# Reading an antibody interface on a DUF2185 protein

The surface this antibody Fv covers is a set of methionine-rich strands, bordered by loops and helices that carry several acidic side chains. It belongs to a DUF2185 domain-containing protein from Bacillota, and the sequence used may be just one domain.

Target: MFGKKKVFEDLPNTMVLTTKEVIANKRGILFVSHDADDGMWQFHCGTDVDMEDAMMVALEEIIDFDPAITAIADLPLGWVAWREDITSPWKREEAN

Starting design: VH: EVQLVQSGGGLVKPGGSLRLSCAASGIEIDLDLMSWVRQAPGKGLEWVSVIFLLGKTYYADSVKGRFTISRDNSKNTLYLQMNSLRAEDTAVYYCARFGYSSRSYGGLDYWGQGTLVTVSS VL: DIQMTQSPSSLSASVGDRVTITCRASQSIRKYLNWYQQKPGKAPKLLIYAASNLESGVPSRFSGSGSETEFTLTISSLHPDDFATYYCQQYYFGHPFTFGQGTKVEIK

Computed backbone of the complex, before any changes:
């Protein structure tokens, strides 16, 4: 796993979305989106994000929380990445 | 019903210290971003600092190394520790909550009443 | 850092006039741009978030438009209560909440 390190082009203090469920460490980050309409990054556990569960964090905070997301730092606008569990490889697909 | 009640301002000599407090009610400060914004007399708004949910803090260049933002979640209170104060730090200081409304969008939707800090010989 | 530049710095207008205030970002901020109103002696009040969305309780005569680097706040018909200073603010990059220098609206 030690090829070129991918980095997010976004600045480390970029505001990104996660969830209470991720932060409480109940489940890992299993779903990432790079949203076409507003450029937002979302990191959650694969369920629909409820606004009551949403949490705004700095990009570097969520990277420090789960460094495995750097593997999809090059995810294009309008794409999603997901994995079945924290030991599974990321899969990517264009969002509808 | 949301209130941010500020305290801790006043007159201080250059080189001195003050701690500003911002006690919140009607919201939980550990669920949103909290910020300090200041306004020198007759001037515009200048952000000072922000604390993110997981504890990362960011500061304006003009206050880095001298000011520290912090919070006590058990008291639902935001703080700004101001050290090595200078005349140019004279301003009204506001605490504010960044609330979001739709996915990633939001703004500073609740503000404290403002606390005057005067740094003068 | 992203510099936010407002124009004009001040303006005078009569009740009923259409008022337009411009905010320009030094680089693209997509739609991460808010507008605030501040009356003398008071804390700022959020008017518009995400460039064009009206905050709850804000009169419909206020509107916002723009994206990327150029944004506009419009008051379609100025009321006496709109005498205030208006600030744009970005929250996309760097130091969140970078503000424009403000636009003072004086009612003639």
């Amino acid at each position: 796993m030690f090829g070129k390190k991918k980095v997010f082009e976004d600045l480390p203090n970029t505001m990104v979305l996660t969830t209470k469920e991720v932060i409480a460490n109940k489940r890992g980050i299993l779903f990432v989106s790079h949203d076409a309409d507003d450029g937002m990054w979302q990191f959650h556990c694969g369920t629909d994000v409820d606004m009551e569960d949403a949490m705004m964090v700095a990009l570097e905070e969520i990277i420090d929380f789960d460094p495995a997301i750097t593997a999809i730092a090059d995810l294009p606008l309008g794409w999603v990445a997901w994995r079945e569990d924290i030991t599974s490889p990321w899969k990517r697909e264009e969002a509808n | 019903e949301v209130q941010l009640v500020q305290s801790g301002g006043g007159l201080v000599k250059p080189g001195g210290s003050l701690r500003l407090s911002c006690a919140a009610s009607g919201i939980e400060i550990d669920l949103d971003l909290m910020s300090w914004v200041r306004q020198a007399p007759g001037k515009g708004l200048e952000w000072v600092s922000v604390i993110f949910l997981l504890g990362k803090t960011y500061y304006a260049d003009s206050v880095k190394g001298r000011f520290t933002i912090s919070r006590d979640n058990s008291k639902n209170t935001l703080y700004l520790q101001m050290n090595s104060l200078r005349a140019e730090d004279t301003a009204v200081y506001y605490c504010a909550r960044f609330g979001y409304s739709s996915r990633s969008y939001g703004g500073l939707d609740y503000w404290g009443q403002g606390t005057l800090v005067t740094v003068s010989s | 850092d992203i510099q936010m530049t407002q124009s004009p710095s001040s303006l005078s207008a009569s009740v009923g006039d259409r008022v337009t205030i411009t905010c320009r970002a030094s680089q693209s901020i997509r739609k991460y741009l808010n507008w605030y109103q501040q009356k003398p002696g008071k804390a700022p009040k959020l008017l518009i978030y995400a460039a064009s969305n009206l905050e709850s309780g804000v009169p419909s005569r206020f509107s916002g438009s723009g994206s990327e680097t150029e944004f506009t706040l419009t008051i379609s018909s100025l009321h006496p209560d709109d005498f205030a200073t208006y600030y744009c603010q970005q929250y996309y990059f760097g130091h969140p909440f970078t503000f424009g220098q403000g636009t003072k609206v004086e009612i003639k």

No affinity was measured for any of these designs; every structure and outcome is a computed prediction. Binder residues are marked HC (heavy chain) or LC (light chain), and unmarked residues belong to the target. Numbering runs sequentially along each chain and follows no antibody scheme. Each round starts from the best design so far and is compared with it.

## The target's Glu60, Met15 and acidic loop

HC Tyr58 rests against Asn13 and Ala58 and hydrogen-bonds to Glu60. What does HC Y58K do, with a positive charge offered to that glutamate?

Computed binding goes down sharply, and the tyrosine stays. The variant cannot be placed reliably on the target, so its contacts are unknown. A flexible lysine probably cannot replace a ring that both fills space and positions a hydrogen bond.

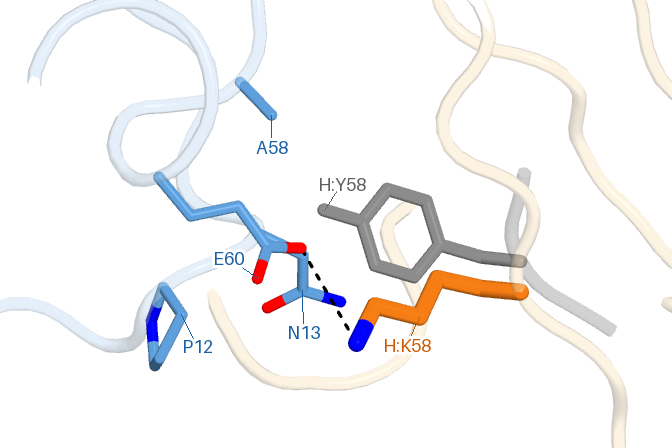
HC Y58K, with the old side chain in gray, the new one in orange, and target Pro12, Asn13, Ala58 and Glu60 in blue. The close-ups each come from a single predicted structure, whose polar contacts are dashed; the text counts only contacts that most of the models share.

LC Tyr91 lies against Met15. How does LC Y91M, a flexible nonpolar chain in place of the ring, compare?

The modelled interface holds about level, and the substitution is not kept. LC Met91 only grazes Met15. HC CDR3 shifts its contacts, gaining packing on Met56 while losing Met51 and a hydrogen bond to Asp38, so gains and losses may cancel.

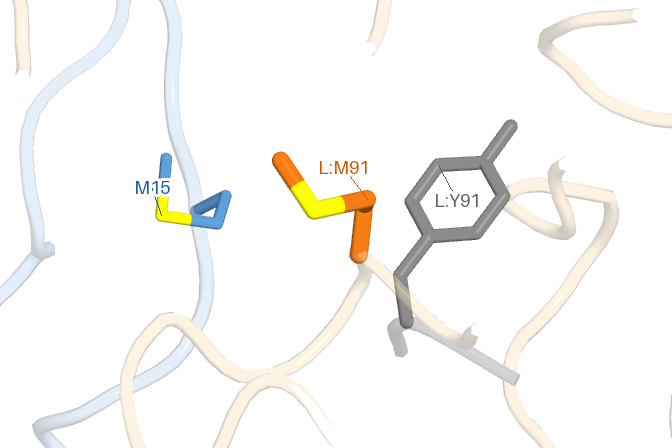
LC Y91M beside target Met15.

HC Arg103 forms salt bridges with Asp35 and Asp37. What happens when HC R103Q removes its charge?

Computed binding hardly moves, and the arginine remains. The glutamine merely brushes Met51, and HC Ser104 loses its hydrogen bond to Asp38. The salt bridges seem to add little, perhaps because water competes well for these loop charges.

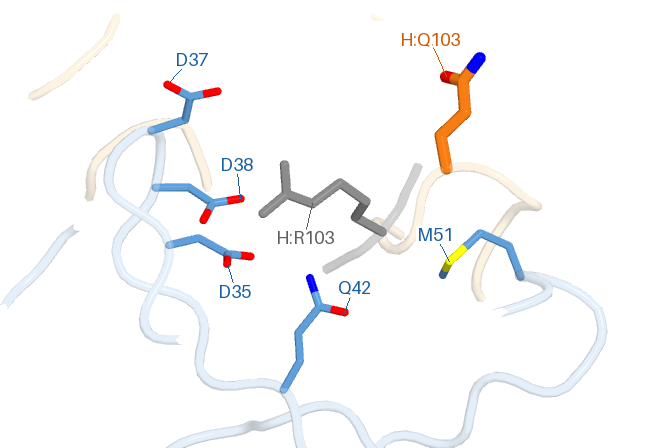
HC R103Q with target Asp35, Asp37, Asp38 and Met51.

## LC CDR3 along the target's Asn13 to Met15

LC His95 makes only glancing contact with Asn13. What follows from LC H95P, which restricts the loop's backbone?

The modelled interface improves, and this becomes the best design so far. LC Pro95 sits against Asn13 and makes a backbone hydrogen bond to it, while LC Gly94 gives up its own. Proline may hold the loop in a shape that fits this stretch of the target.

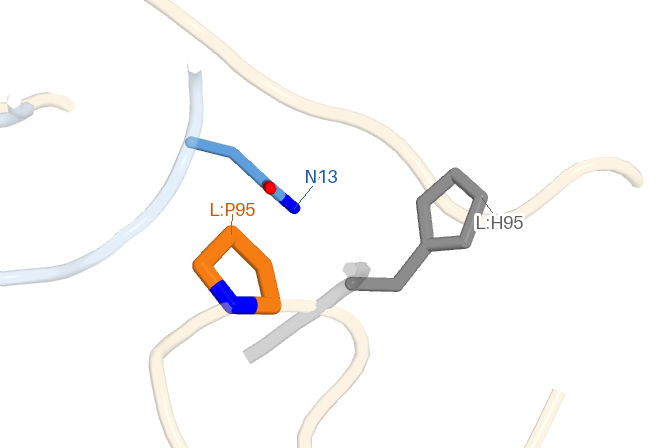
LC H95P next to target Asn13.

Next door, LC Gly94 now just skims Asn13 and Met15. How does the design respond when LC G94M adds a side chain?

Computed binding drops steeply, so glycine is retained. The methionine reaches Leu11, Asn13 and Thr14, but the backbone hydrogen bond from LC Pro95 to Asn13 disappears. The loop probably needs glycine's small size or backbone freedom more than it needs extra packing.

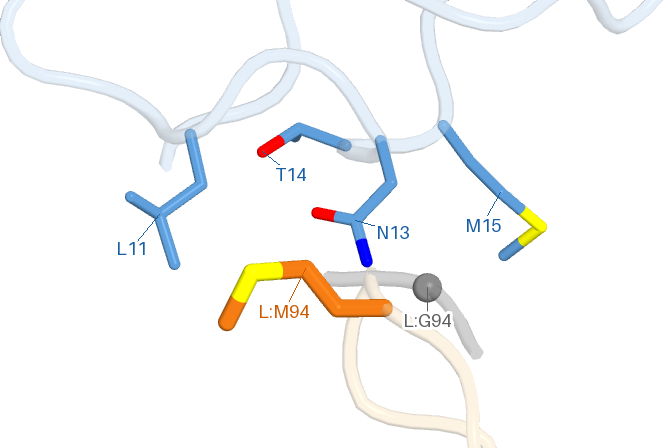
LC G94M with target Leu11, Asn13, Thr14 and Met15.

LC Tyr91 is by now only lightly in touch with Met15. What does a lysine do there, in LC Y91K?

The modelled interface deteriorates, and the tyrosine keeps its place. The lysine does lie against Met15, and polar contacts appear elsewhere with Asp35 and Asp37. However, HC Leu33 and HC Phe98 come off Met15, and LC Tyr32 loses its packing with Asp38. Since methionine is tolerated here, the likely problem is a charge beside a nonpolar patch.

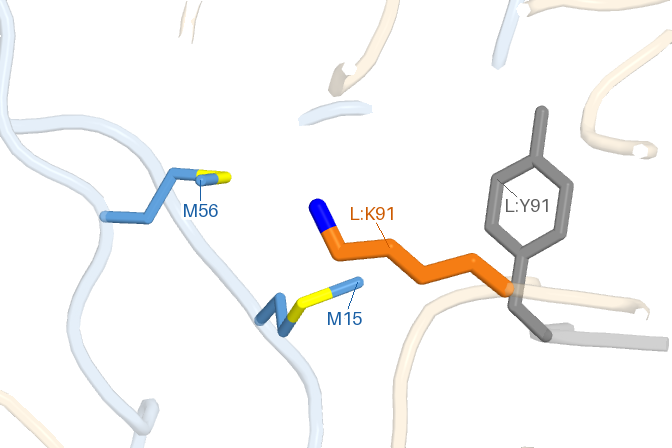
LC Y91K near target Met15 and Met56.

## The target's methionine-rich strands

HC Leu53 leans on Met55 and Val57. Does the shorter, branched side chain of HC L53V make a difference?

Computed binding goes up, and the valine is carried forward. It touches the same residues, so the contacts do not explain the gain. One possibility is that valine's preference for an extended backbone suits a position alongside a target strand.

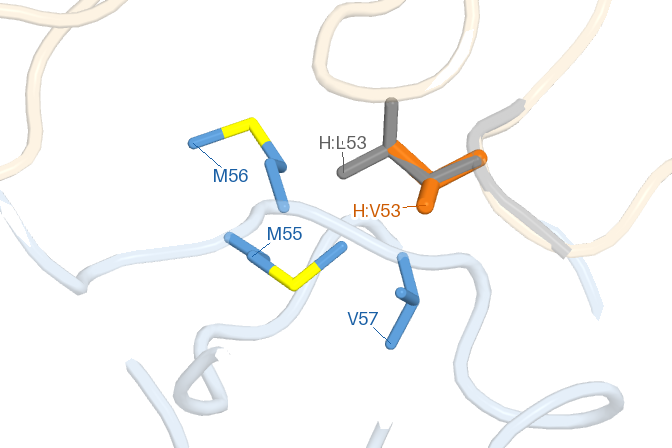
HC L53V against target Met55, Met56 and Val57.

HC Asp30 and HC Asp32 have no lasting contact with the target, HC Leu31 grazes Lys20 and Met55, and HC Tyr105 scarcely reaches Asp38. What comes of changing them together, as HC D30E/L31D/D32N/Y105F?

The modelled interface improves, and all four substitutions are kept. HC Phe105 settles among Met15, Val16, Leu17, Met40 and Met56, while HC Leu33 and HC Phe98 leave Met15. HC Asp31 forms a salt bridge with Lys20 and presses on Met55; HC Glu30 and HC Asn32 find no steady partner. Nearby, HC Val53 adds packing and a backbone-to-backbone hydrogen bond with Met56, and HC Leu54 reaches Ile62.

Losing the hydroxyl plausibly lets the ring enter a nonpolar patch, and aspartate complements the target's lysine. Because the substitutions arrive together, none can take the credit alone.

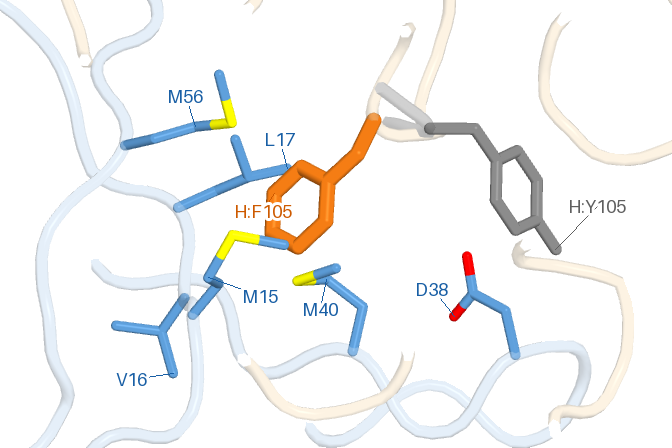
HC Y105F among target Met15, Val16, Leu17, Asp38, Met40 and Met56.

The backbone of LC Phe93 hydrogen-bonds to the backbone of Met15. What if LC F93G strips away the side chain?

Computed binding stays much the same, and the best design so far is unchanged. Glycine makes the same hydrogen bond, although HC Leu54 slips off Ile62. This position appears to work mainly through its backbone.

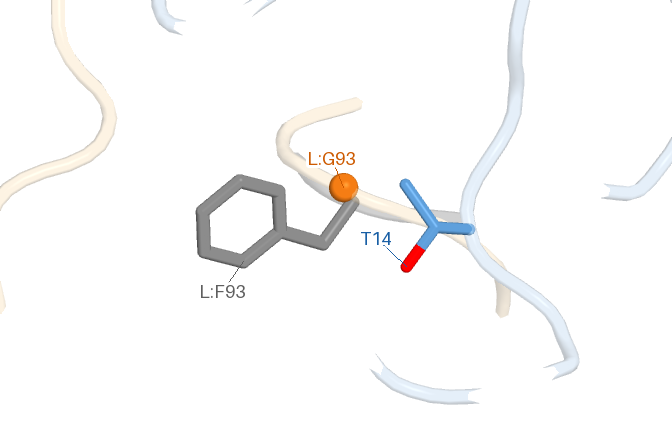
LC F93G beside target Thr14.

## The target's acidic borders and Met51 patch

HC Lys56 lies along Glu60 and Glu61, with a salt bridge to the former and a backbone hydrogen bond to the latter. How does a small polar residue fare, in HC K56S?

Here the modelled interface deteriorates, so the lysine stays. Serine keeps the backbone bond and adds another hydrogen bond to Glu61, but it no longer engages Glu60, and HC Leu54 loses Ile62 and Phe65. Lysine's reach and charge probably help seat the loop against this helix.

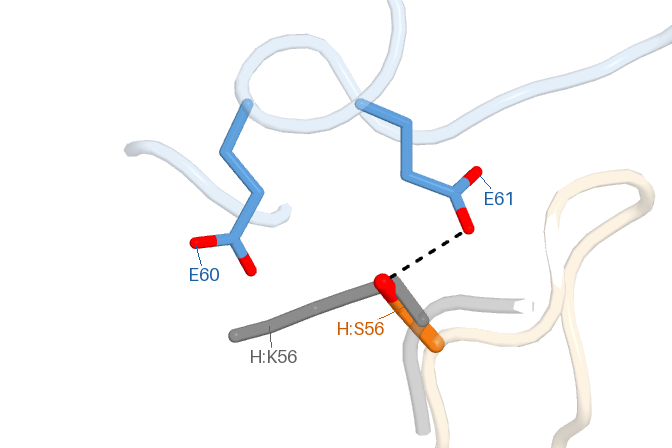
HC K56S with target Glu60 and Glu61.

LC Arg30 hydrogen-bonds to the backbone of Asp37 and rests on Asp38. Where does LC R30M, long but uncharged, take computed binding?

It remains about where it was, and the substitution is set aside. Methionine still rests on Asp38 but gives up the hydrogen bond, which suggests that neither that bond nor the charge contributes much.

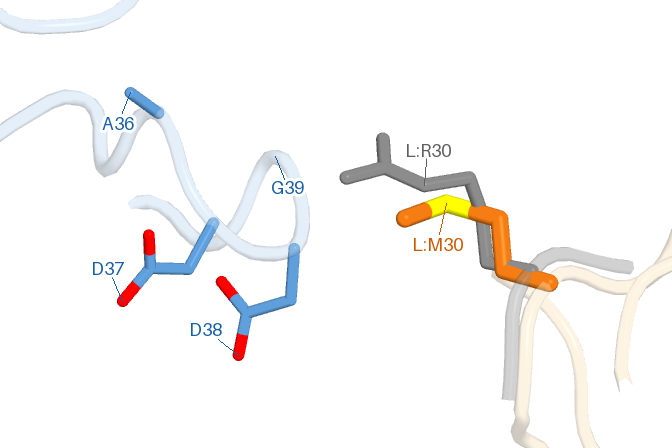
LC R30M along target Ala36, Asp37, Asp38 and Gly39.

HC Tyr100 nestles against Leu17, Met51 and Ala54. What is the effect of HC Y100D?

Computed binding goes down, and the tyrosine is retained. Aspartate makes only faint contact with Met51, Ala54 and Met56, and HC Leu54 parts from Ile62. A short, charged side chain is probably a poor cover for this nonpolar patch.

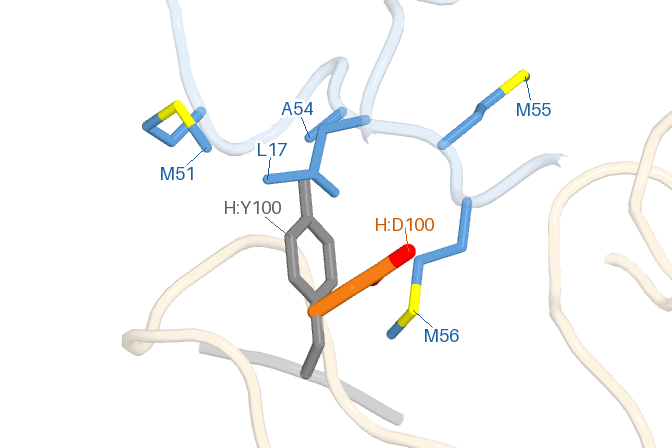
HC Y100D with target Leu17, Met51, Ala54 and Met56.

In the best design so far, HC Arg103 has a salt bridge to Asp35. What does a short amide bring, in HC R103N?

The modelled interface is about as good as before, and arginine stays. The asparagine just brushes Asp38, and the contact between HC Leu54 and Ile62 is lost. Together with the glutamine result, this suggests that the positive charge is dispensable.

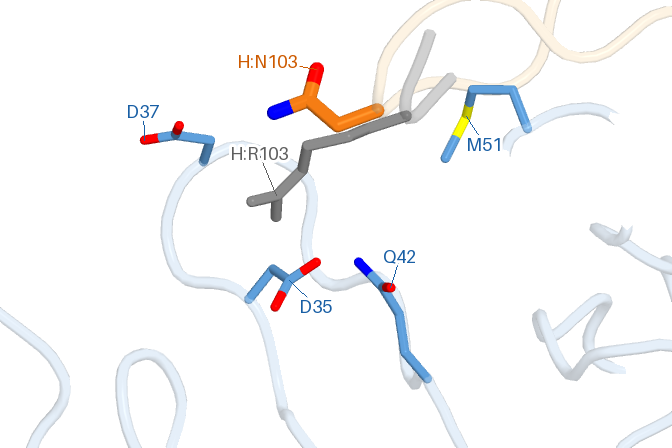
HC R103N near target Asp35, Asp37, Gln42 and Met51.

## Around the target's Asn13, Met15 and Val57

LC Phe97 sits against Met15. How is the larger ring of LC F97W received?

There is no clear change in computed binding, so phenylalanine remains. Tryptophan also contacts Met15, while HC Phe98 gains packing with Met56 and HC Tyr100 hydrogen-bonds to the Ala54 backbone. There seems to be room for the extra bulk, but little reward.

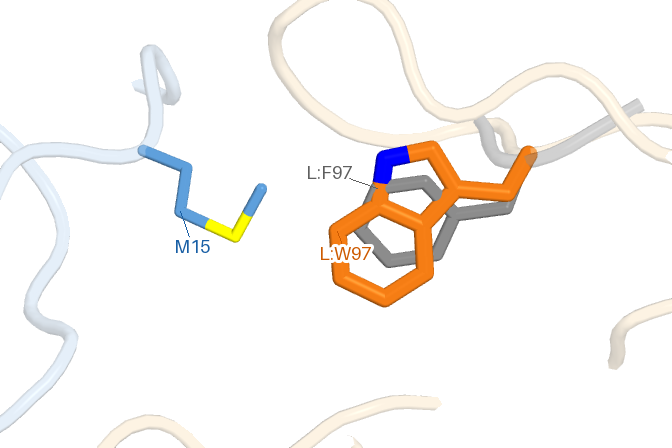
LC F97W beside target Met15.

LC Pro95 still holds Asn13 through packing and a backbone hydrogen bond. With the HC since altered, what does restoring histidine through LC P95H do?

The modelled interface deteriorates badly, and proline is kept. Histidine touches Asn13 without the hydrogen bond. LC Phe93 gains Leu11, but HC Leu54 loses Ile62 and Phe65, and LC Arg30 loses Asp38. Such scattered changes suggest that proline helps set how the whole Fv sits.

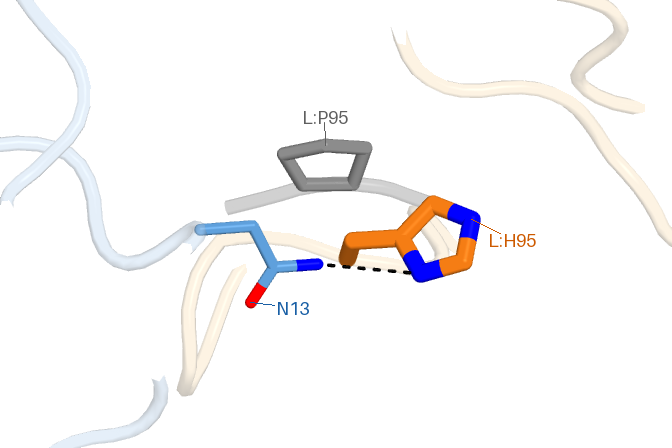
LC P95H next to target Asn13.

HC Phe52 covers Met15, Val57 and Ala58, and HC Gly99 skims Met56. LC Tyr32 hydrogen-bonds to the Asp38 backbone, and LC Phe93 pairs its backbone with that of Met15. What happens with HC F52I/G99N and LC Y32M/F93V together?

Computed binding goes down by a wide margin, and none of these is kept. HC Ile52 retains only Val57, and HC Asn99 has no stable contact. LC Met32 lies on Asp38 and Met40, and LC Val93 on Leu11, each without the earlier hydrogen bond. HC Val53 also loses its hold on Met56, and HC Asp31 comes off Met55. Removing the HC Phe52 ring and losing these hydrogen bonds are plausible causes, but the round cannot separate them.

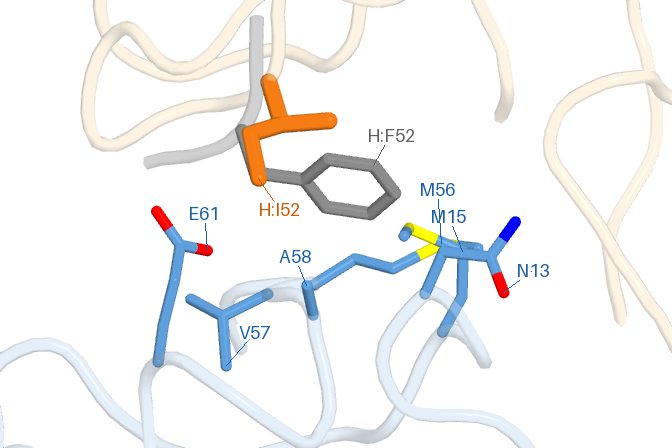
HC F52I with target Met15, Met56, Val57 and Ala58.

## The interface as a whole

The best design overall carries HC D30E/L31D/D32N/L53V/Y105F and LC H95P. Its computed binding is far above that of the starting design, and its interface is predicted with confidence.

Final design: VH: EVQLVQSGGGLVKPGGSLRLSCAASGIEIEDNLMSWVRQAPGKGLEWVSVIFVLGKTYYADSVKGRFTISRDNSKNTLYLQMNSLRAEDTAVYYCARFGYSSRSFGGLDYWGQGTLVTVSS VL: DIQMTQSPSSLSASVGDRVTITCRASQSIRKYLNWYQQKPGKAPKLLIYAASNLESGVPSRFSGSGSETEFTLTISSLHPDDFATYYCQQYYFGPPFTFGQGTKVEIK

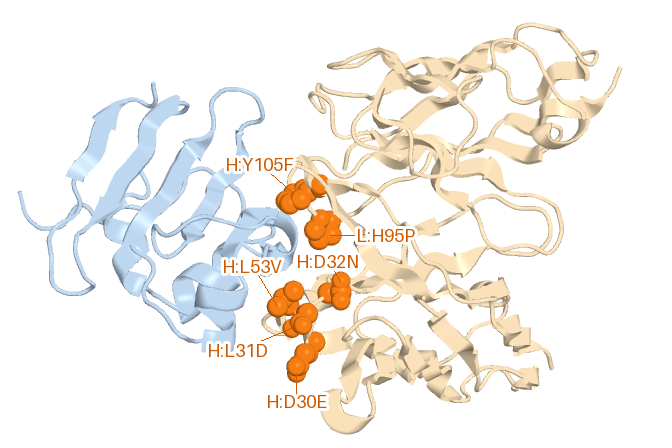
The whole final complex, with the target in pale blue, the binder in pale orange, and side chains that differ from the start as orange spheres.

So what does this target want from a binder? The predictions favor nonpolar cover over its strands: aromatic rings at HC 52 and HC 105 around Met15, tyrosine at HC 100 on the Met51 patch, and phenylalanine or tryptophan at LC 97. They prefer valine to leucine at HC 53, beside Met55 to Val57. The support for HC Phe52 and HC Phe105, as for HC Asp31 opposite Lys20, comes only from contacts and grouped substitutions.

At the helix bearing Glu60, the predictions favor lysine at HC 56 and tyrosine at HC 58, with HC Leu54 supplying nonpolar contact alongside. At Asn13 they favor glycine followed by proline at LC 94 and LC 95. The arginines facing the acidic loop and the LC Phe93 ring each appear replaceable.

The modelled results argue against lysine at HC 58 or LC 91, aspartate at HC 100, serine at HC 56, bulk at LC 94 and histidine at LC 95. Added contacts are not predicted to help when they come at the expense of the backbone fit or the packing over the methionines.